# Reading a minibinder's interface with universal stress protein UspA

A proline sits at the end of a loop in the target, just before a β-strand begins, and both a strand and the helix of the binder rest against it. The target is universal stress protein UspA from Pseudomonadota, and the binder is a 63-residue minibinder. Every structure and every change in binding described here is computed, not measured.

Target sequence: MKLLVPIDGSELALQALQHAIALARAGLELELVLANVQEPASAYEMLTLHDPEALAEVAVGAGRDLMAPAVQLADIAGLPYAETVVVGDVVPALLELIEEEGCDAVIMGSHGMGLVRSALGSVSRGMLEDAPVPVTFVKAPPEPEEDAEEAADEAPAPEAD

Starting binder sequence: NHVRVEVEIDGDLVIVVVHEVGPGALNYSAVAVRKDDPRSLRIARELAEADERLLEASIRARQ

Computed backbone of the complex, before any changes:
Amino acid sequence: MKLLVPIDGSELALQALQHAIALARAGLELELVLANVQEPASAYEMLTLHDPEALAEVAVGAGRDLMAPAVQLADIAGLPYAETVVVGDVVPALLELIEEEGCDAVIMGSHGMGLVRSALGSVSRGMLEDAPVPVTFVKAPPEPEEDAEEAADEAPAPEAD
Amino acid sequence: NHVRVEVEIDGDLVIVVVHEVGPGALNYSAVAVRKDDPRSLRIARELAEADERLLEASIRARQ
């Protein structure tokens, strides 16, 4: 079974990966596609750099840096995996990867309640609505830690304070 | 604590929720799948059953 695991550098994405590793340890034969999606260069960046290949190389490098902790976890677990960075809009890029890589399912983190669509983030909702394969949403433990607070819509300290 | 499995149908989607019931922090997973694809339904069932076993083992290890 080939699982797509989106990695965006968040703790929640790593928790989703750890869930996939736990499933493998429980007896599922799994291989992983660890994927990061980098946003396209903005109009601002295009005006300042004028070099599409340089912009793409920076994006790929940033994506690899974000995935390094996930790659380490998969290596330690001894699971077969592929690592990929793509540039594009997140949901369309993930849907394309499912087709291109032949993924059987997706495992990703969710900020909201699993039963309430309106509480889902835009990526989770897009995958829920459009994915051609099963999607497992893994919720972060409801702990009073900074990571859980950062996921809440009220509390990004830079914007609220 | 124990595991509860709930199945919801929401338009074209089947959503299987696997969650912990009892005192303390509740962990959960939800497997969402299109109801019109028999292969995806079989995969989703396999994943949800594995999620149930995993959560049962996790509860046992923490409790």

That proline is the target's Pro134. Beside it, the binder's third strand pairs with target residues Val135, Phe137 and Lys139 through backbone hydrogen bonds, while the binder's helix runs past the target's Met1 toward its His19. Each step edits the template, meaning the best binder so far, and is compared with it.

## Step 1: Position 43

Which direction does predicted affinity move with methionine in place of Ile43?

Downward, so the edit is dropped. This helix residue lies against the target's Met1 and Pro134. Methionine keeps both and reaches the target's Asp104, while binder Leu26 gains a backbone hydrogen bond to target Lys139. The added contacts do not explain the loss, though a flexible side chain may cost more to hold still than a branched one.

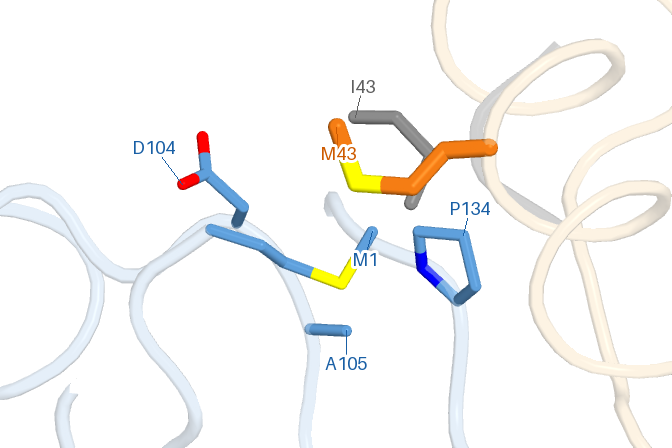
Methionine (orange) in place of Ile43 (gray), with target residues Met1, Asp104 and Pro134 in blue. Throughout, dashed lines are the polar contacts of just the one model drawn; the text goes by what most predictions agree on, which may be fewer bonds.

## Step 2: Positions 33 and 54

Should a variant with alanine in place of both Val33 and Leu54 be expected to gain binding?

Yes, it gains predicted binding and becomes the template. On the third strand, Ala33 still meets the target's Pro134. On the helix, Ala54 keeps target Ala22 but gives up Leu23, and binder Arg53 now settles against target Ala26, hydrogen bonding to its backbone. Smaller side chains may let the binder seat differently, but neither edit can be credited alone.

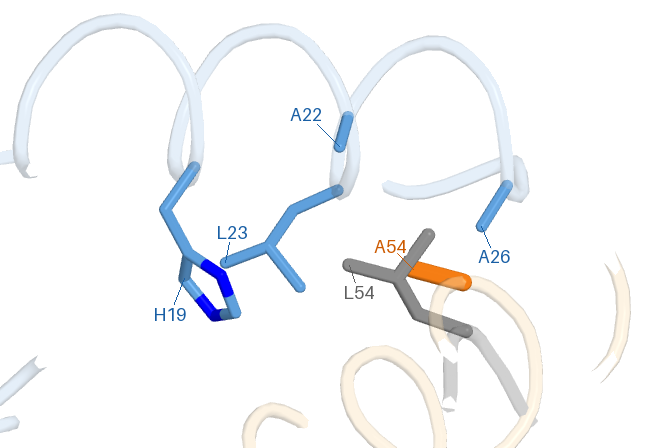
Alanine in place of Leu54, with the target's His19, Ala22, Leu23 and Ala26.

## Step 3: Position 12

If the template acquires lysine in place of Asp12, which way does modelled binding move?

Far downward, most likely, and the template stands. This loop aspartate only grazes the target's Arg117, whereas lysine lies against target Leu128 and bonds to its backbone. The binder loses Asp10's salt bridge to Arg117, Leu13's contact with Leu128 and Arg34's hydrogen bond to target Glu129. Reversing a charge near an arginine plausibly unsettles the whole patch.

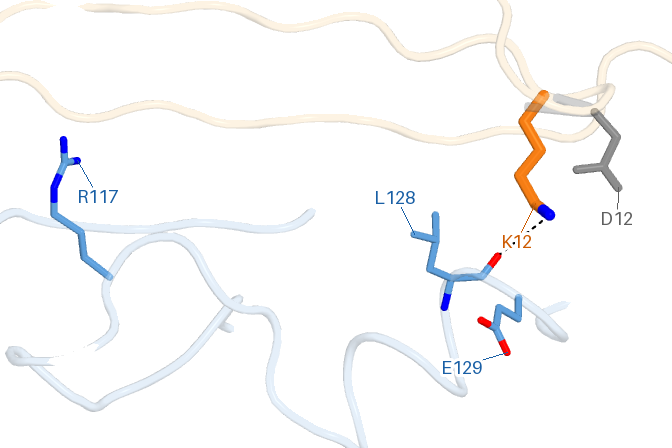
Lysine in place of Asp12, with the target's Arg117, Leu128 and Glu129.

## Step 4: Positions 27 and 40

Where does computed affinity go with leucine in place of Asn27 and glycine in place of Ser40?

Essentially nowhere, and neither edit is kept. On the third strand, Leu27 takes over packing against the target's Lys139 from binder Tyr28, which now reaches the target's His19. In the helix, glycine gives up most of serine's contact with target Pro134. The gains and losses may cancel.

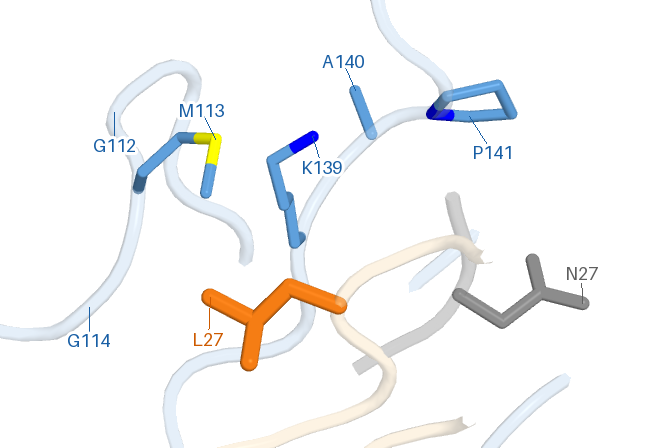
Leucine in place of Asn27, with the target's Lys139, Ala140 and Pro141.

## Step 5: Positions 8 and 43

Do histidine in place of Glu8 and leucine in place of Ile43 make a gain-of-binding variant?

No, the predicted effect is neutral and the template stays. Position 8, on the first strand, has no lasting target contact with either residue. Leucine touches the target's Pro134 and Asp104 but leaves Met1. Being branched and the same size as isoleucine, it seems a tolerable substitute.

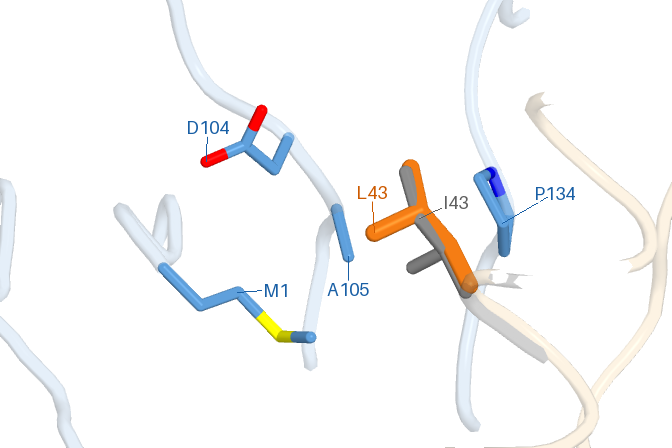
Leucine in place of Ile43, with the target's Met1, Asp104 and Pro134.

## Step 6: Position 17

Supposing the template takes histidine in place of Val17, which way does binding move?

Probably nowhere; the prediction stays flat and valine remains. This second-strand valine makes no steady contact with the target, and histidine only brushes the target's Leu115, apparently too lightly to matter.

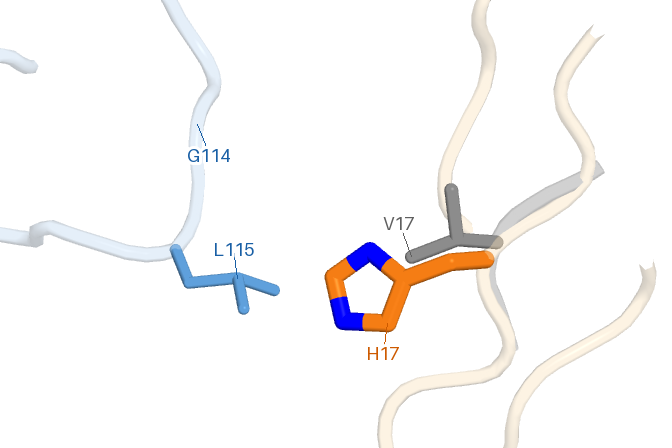
Histidine in place of Val17, with the target's Gly114 and Leu115.

## Step 7: Positions 13 and 19

Which direction does predicted affinity take with arginine in place of Leu13 and serine in place of the binder's His19?

It stays put, as does the template. Both edits are on the second strand, where position 19 does not engage the target. Arginine keeps leucine's contact with target Leu128 and hydrogen bonds to the backbone of Leu128 and Glu129. Binder Arg34 loses its own bond to Glu129, so one donor may simply be replacing another.

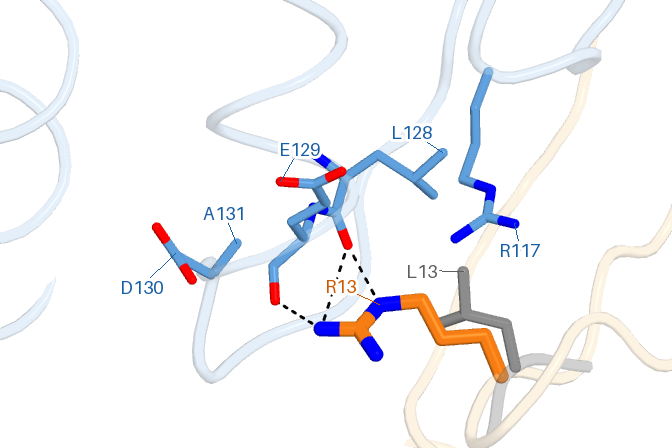
Arginine in place of Leu13, with the target's Arg117, Leu128 and Glu129.

## Step 8: Positions 26 and 28

Should methionine in place of Leu26, with histidine in place of Tyr28, count as a gain in binding?

No, modelled binding is about the same, and the pair is set aside. In the loop, methionine touches the target's Pro141 more faintly than leucine does. On the third strand, histidine lies against target Met113 and Lys139 but lacks tyrosine's backbone pairing with Lys139. This end of the interface appears forgiving.

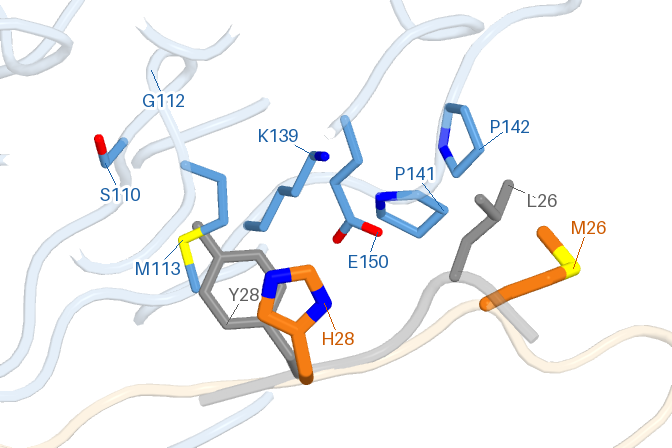
Histidine in place of Tyr28 and methionine in place of Leu26, with the target's Met113, Lys139 and Pro141.

## Step 9: Positions 19 and 31

If the template acquires glutamate in place of its His19 and isoleucine in place of Val31, where does binding go?

Sharply downward in the prediction, so the pair is dropped. Glu19 has no steady target contact, and Ile31, on the third strand, meets the target's Thr136 as valine does. The losses lie elsewhere: binder Asp10, Leu13 and Arg34 let go of target Arg117, Leu128 and Glu129, respectively. The new charge could act indirectly, but contacts at the edited positions offer no explanation.

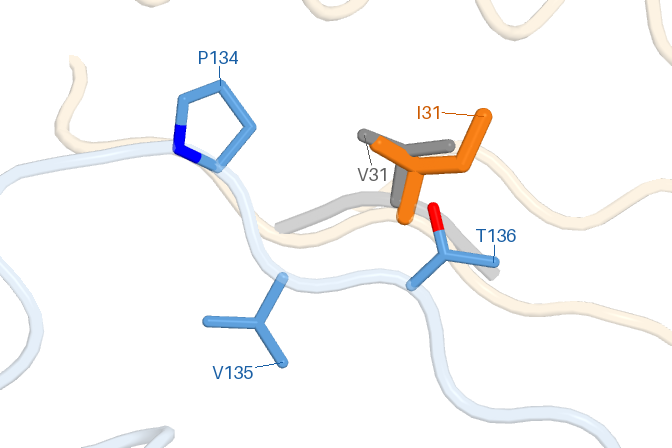
Isoleucine in place of Val31, with the target's Pro134, Val135 and Thr136.

## Step 10: Positions 44 and 53

How does computed affinity move with asparagine in place of Ala44 and valine in place of Arg53?

Steeply downward, and neither helix edit is kept. Alanine sits against the target's Pro134, which the larger, polar asparagine hardly meets. Valine still touches target Ala26, but its side chain cannot donate arginine's hydrogen bond to the backbone there. Both replacements also favor helices less, so either could be responsible.

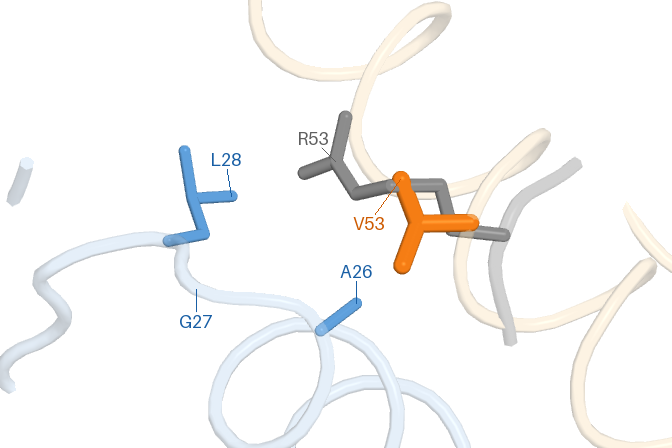
Valine in place of Arg53, with the target's Ala26, Gly27 and Leu28.

## Step 11: Positions 13 and 31

Is a design with lysine in place of Leu13 and isoleucine in place of Val31 a gain-of-binding variant?

Yes, it is predicted to gain binding, and both edits enter the template. Lysine trades leucine's nonpolar contact with target Leu128 for a hydrogen bond to its backbone, while isoleucine stays on target Thr136. Binder Arg34 loses its bond to target Glu129, and binder Ala44 leaves Pro134. Lysine's amine suits a backbone carbonyl, though the credit cannot be divided. Ile31 also appears in step 9, so it is not enough on its own to spoil every design.

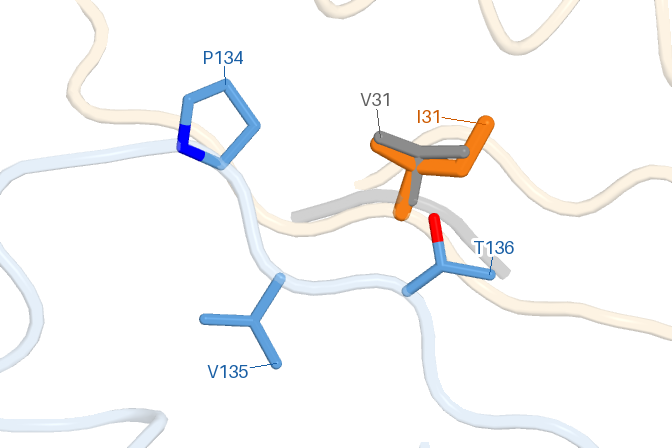
Isoleucine in place of Val31, beside target residues Pro134, Val135 and Thr136.

## Step 12: Position 55

Supposing the template takes phenylalanine in place of Leu55, which way does modelled binding move?

Upward, most likely, and the edit is carried forward. Leucine at this helix position has no stable partner on the target, whereas phenylalanine reaches the target's His19. Contact between the rings probably accounts for the gain, even though binder Asp51 loses touch with target Leu23.

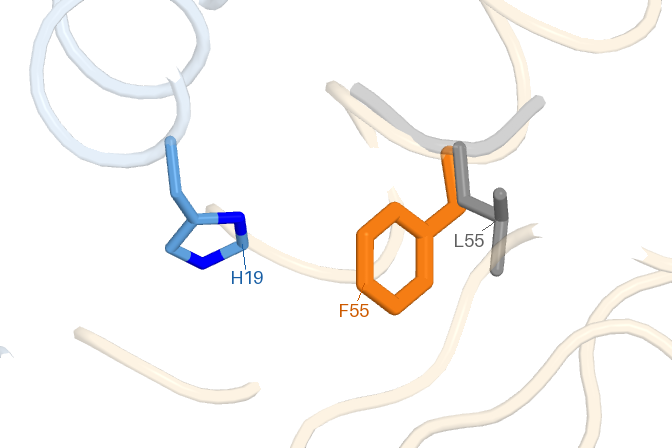
Phenylalanine in place of Leu55, with the target's His19.

## Step 13: Positions 29 and 51

Which direction does predicted affinity move with valine in place of Ser29 and serine in place of Asp51?

Neither way, so the template is unchanged. On the third strand, valine replaces serine's glancing contacts with firmer ones to the target's His19, Thr136 and Val138. In the helix, Ser51 preserves aspartate's hydrogen bond to that histidine. The extra packing either adds little or is offset by removing the charge.

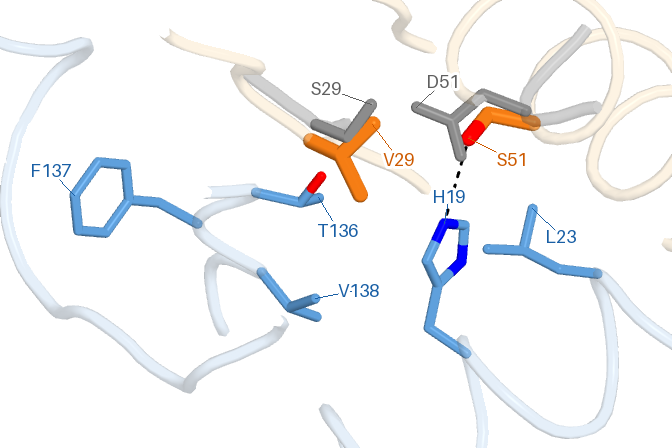
Valine in place of Ser29 and serine in place of Asp51, with the target's His19, Thr136 and Val138.

## Step 14: Position 54

Should isoleucine in place of Ala54 be considered a gain-of-binding edit?

No, it is computed to be neutral, and alanine stays. Alanine touches only the target's Ala22, while isoleucine also spans its His19, Leu23 and Ala26. Meanwhile, binder Arg53 loses packing against Ala26, and binder Ile43 against target Asp104. Bulk is evidently tolerated here, which cautions against attributing step 2 to a smaller residue 54 alone.

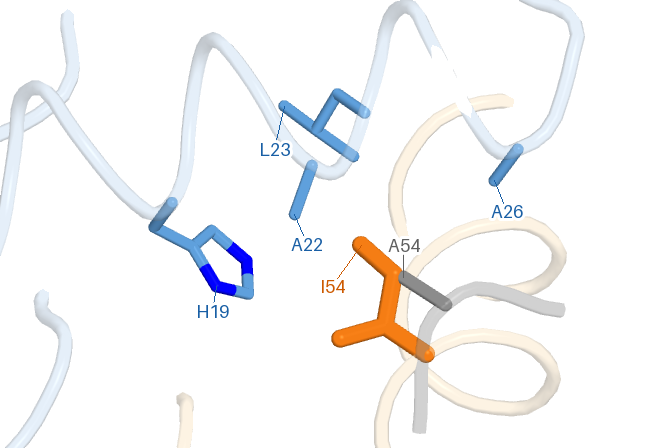
Isoleucine in place of Ala54, with the target's His19, Ala22, Leu23 and Ala26.

## Step 15: Positions 24 and 47

If the template acquires phenylalanine in place of Gly24 and tyrosine in place of Leu47, where is binding expected to go?

Far downward, and both edits are discarded. Loop position 24 forms no steady target contact either way. In the helix, tyrosine leaves leucine's partner, target Met1, for Leu23 and Thr136. Binder Asp51 regains Leu23, but binder Ile15 and Ala30 lose target Leu115, and binder Arg34 loses a hydrogen bond to target Asp130. The tyrosine may shift the binder, or the loop may need glycine's flexibility.

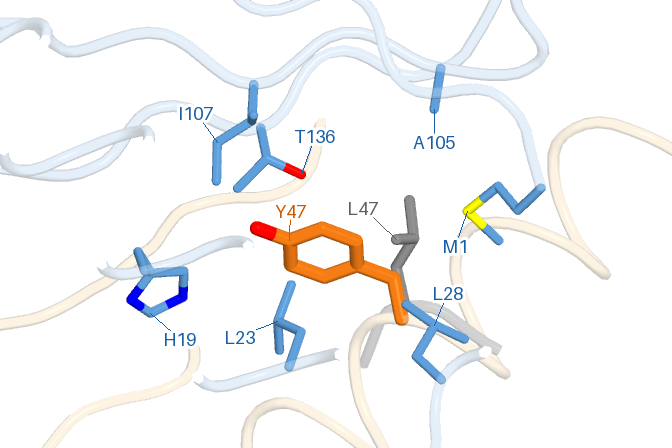
Tyrosine in place of Leu47, with the target's Met1, Leu23, Leu28 and Thr136.

## Step 16: Position 43

Which way does modelled affinity move with phenylalanine in place of Ile43?

A long way down, so isoleucine remains. The ring meets the same target residues: Met1, Asp104 and Pro134. Binder Ala50 picks up target Leu23, but binder Lys13 loses its bond to target Leu128, and binder Ile15 and Tyr28 lose packing against target Leu115 and Gly114. These distant losses suggest that the rigid ring wedges the binder out of position.

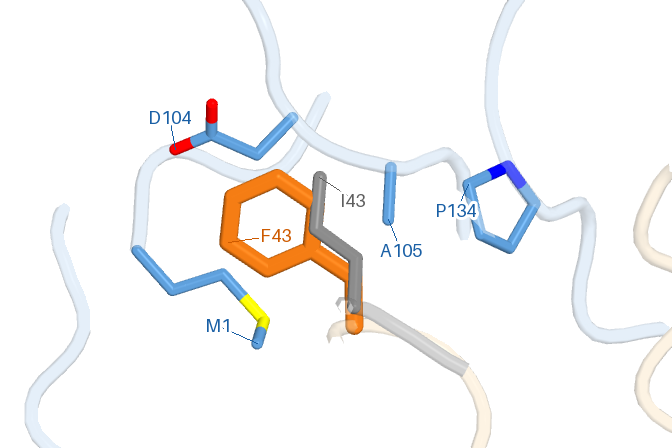
Phenylalanine in place of Ile43, with the target's Met1, Asp104 and Pro134.

## Step 17: Position 32

Does valine in place of Ala32 qualify as a gain-of-binding edit?

No, predicted binding holds level, and the edit is not adopted. Both residues pair the third strand with the backbone of target Val135. Valine adds side-chain contact with the target's Leu128 and Phe137 to no clear benefit, suggesting that this position works mainly through its backbone.

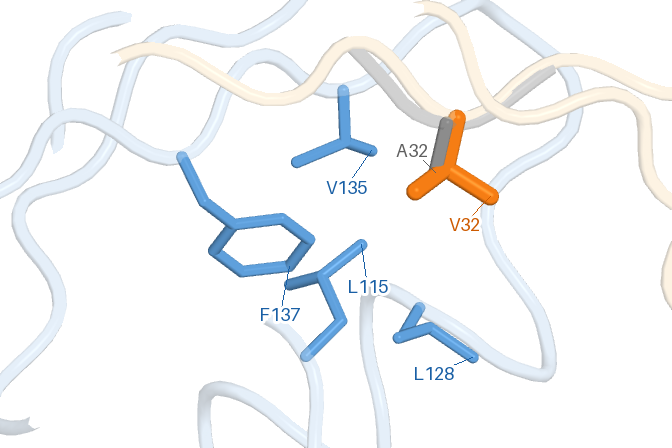
Valine in place of Ala32, with the target's Leu128, Val135 and Phe137.

## Step 18: Positions 31 and 32

Supposing the template takes leucine in place of Ile31 and methionine in place of Ala32, how does computed binding move?

Downward, most likely, and the template stands. Leucine only skims the target's Thr136, where isoleucine sits firmly. Methionine keeps the backbone pairing and leans on target Leu128 and Val135, while binder Arg34 loses its bond to target Asp130. The cause could be crowding by methionine or the loss of β-branching, which favors strands, at position 31.

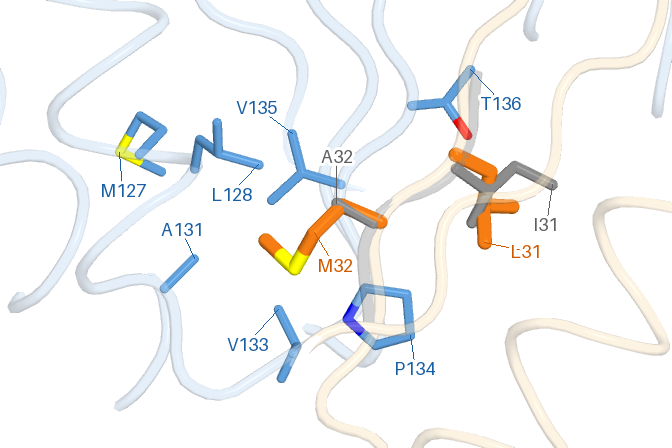
Methionine in place of Ala32 and leucine in place of Ile31, with the target's Leu128, Val135 and Thr136.

## Step 19: Position 26

Which direction does predicted affinity move with tryptophan in place of Leu26?

Nowhere to speak of, and leucine stays. In this template the loop leucine has no steady target contact, while tryptophan rests on the target's Pro141 and Pro142. Aromatic rings often suit prolines, but these begin an acidic tail that may be too mobile to offer much grip.

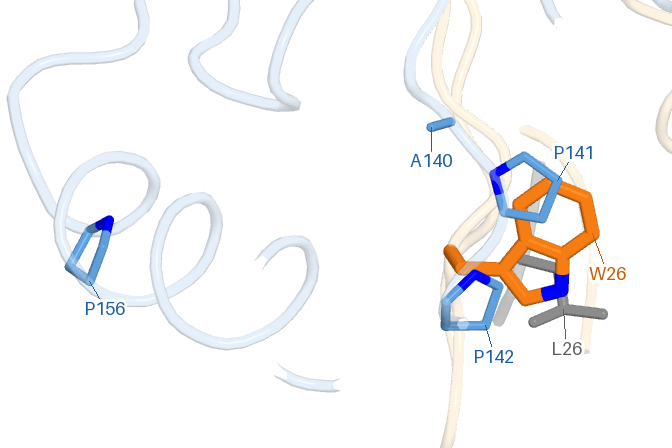
Tryptophan in place of Leu26, with the target's Ala140, Pro141 and Pro142.

## The best design and what the target wants

The best design is the template from step 12, predicted to bind far better than the start. It carries lysine in place of Leu13, isoleucine in place of Val31, alanine in place of both Val33 and Leu54, and phenylalanine in place of Leu55.

Final binder sequence: NHVRVEVEIDGDKVIVVVHEVGPGALNYSAIAARKDDPRSLRIARELAEADERAFEASIRARQ

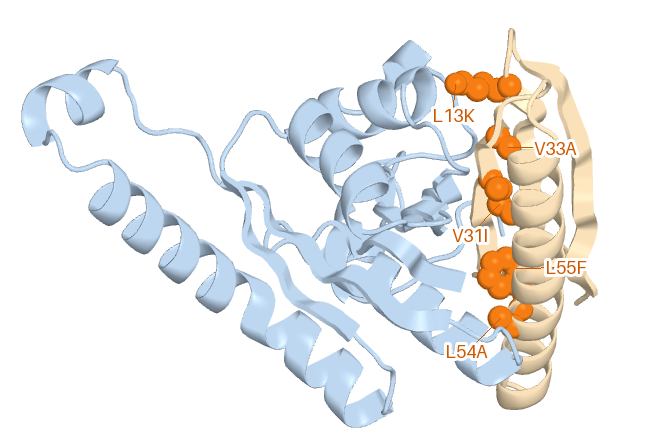
The whole final complex, with the target in pale blue, the binder in pale orange and the side chains that differ from the start as orange spheres.

The predictions favor a binder strand whose positions 28, 30 and 32 pair with the backbone of target Lys139, Phe137 and Val135. Along it, they favor a β-branched residue at 31 against target Thr136 and compact residues at 32 and 33.

On the binder's helix, they favor isoleucine or leucine at 43 beside target Pro134, and phenylalanine at 55 against target His19, the only gain traced to a single edit. The best design also keeps a small Ala44, an aliphatic Leu47 on target Met1, and hydrogen bonds from Asp51 and Arg53 to the target's His19 and Ala26. Across the paired strands, it has an acidic Asp10 for target Arg117, a nonpolar Ile15 for target Leu115, and the donors Lys13 and Arg34 for the target backbone from Leu128 to Asp130.

The predictions disfavor lysine at binder position 12 and methionine or phenylalanine at 43. They also disfavor, as pairs, Glu19 with Ile31, Asn44 with Val53, Phe24 with Tyr47, and Leu31 with Met32. Extra contact at binder positions 26, 32 or 54 brings no predicted gain by itself. Most of the large predicted losses coincide with broken contacts around the target's Leu115, Arg117 and Leu128 to Asp130, so the predictions favor edits that keep the binder seated on that patch.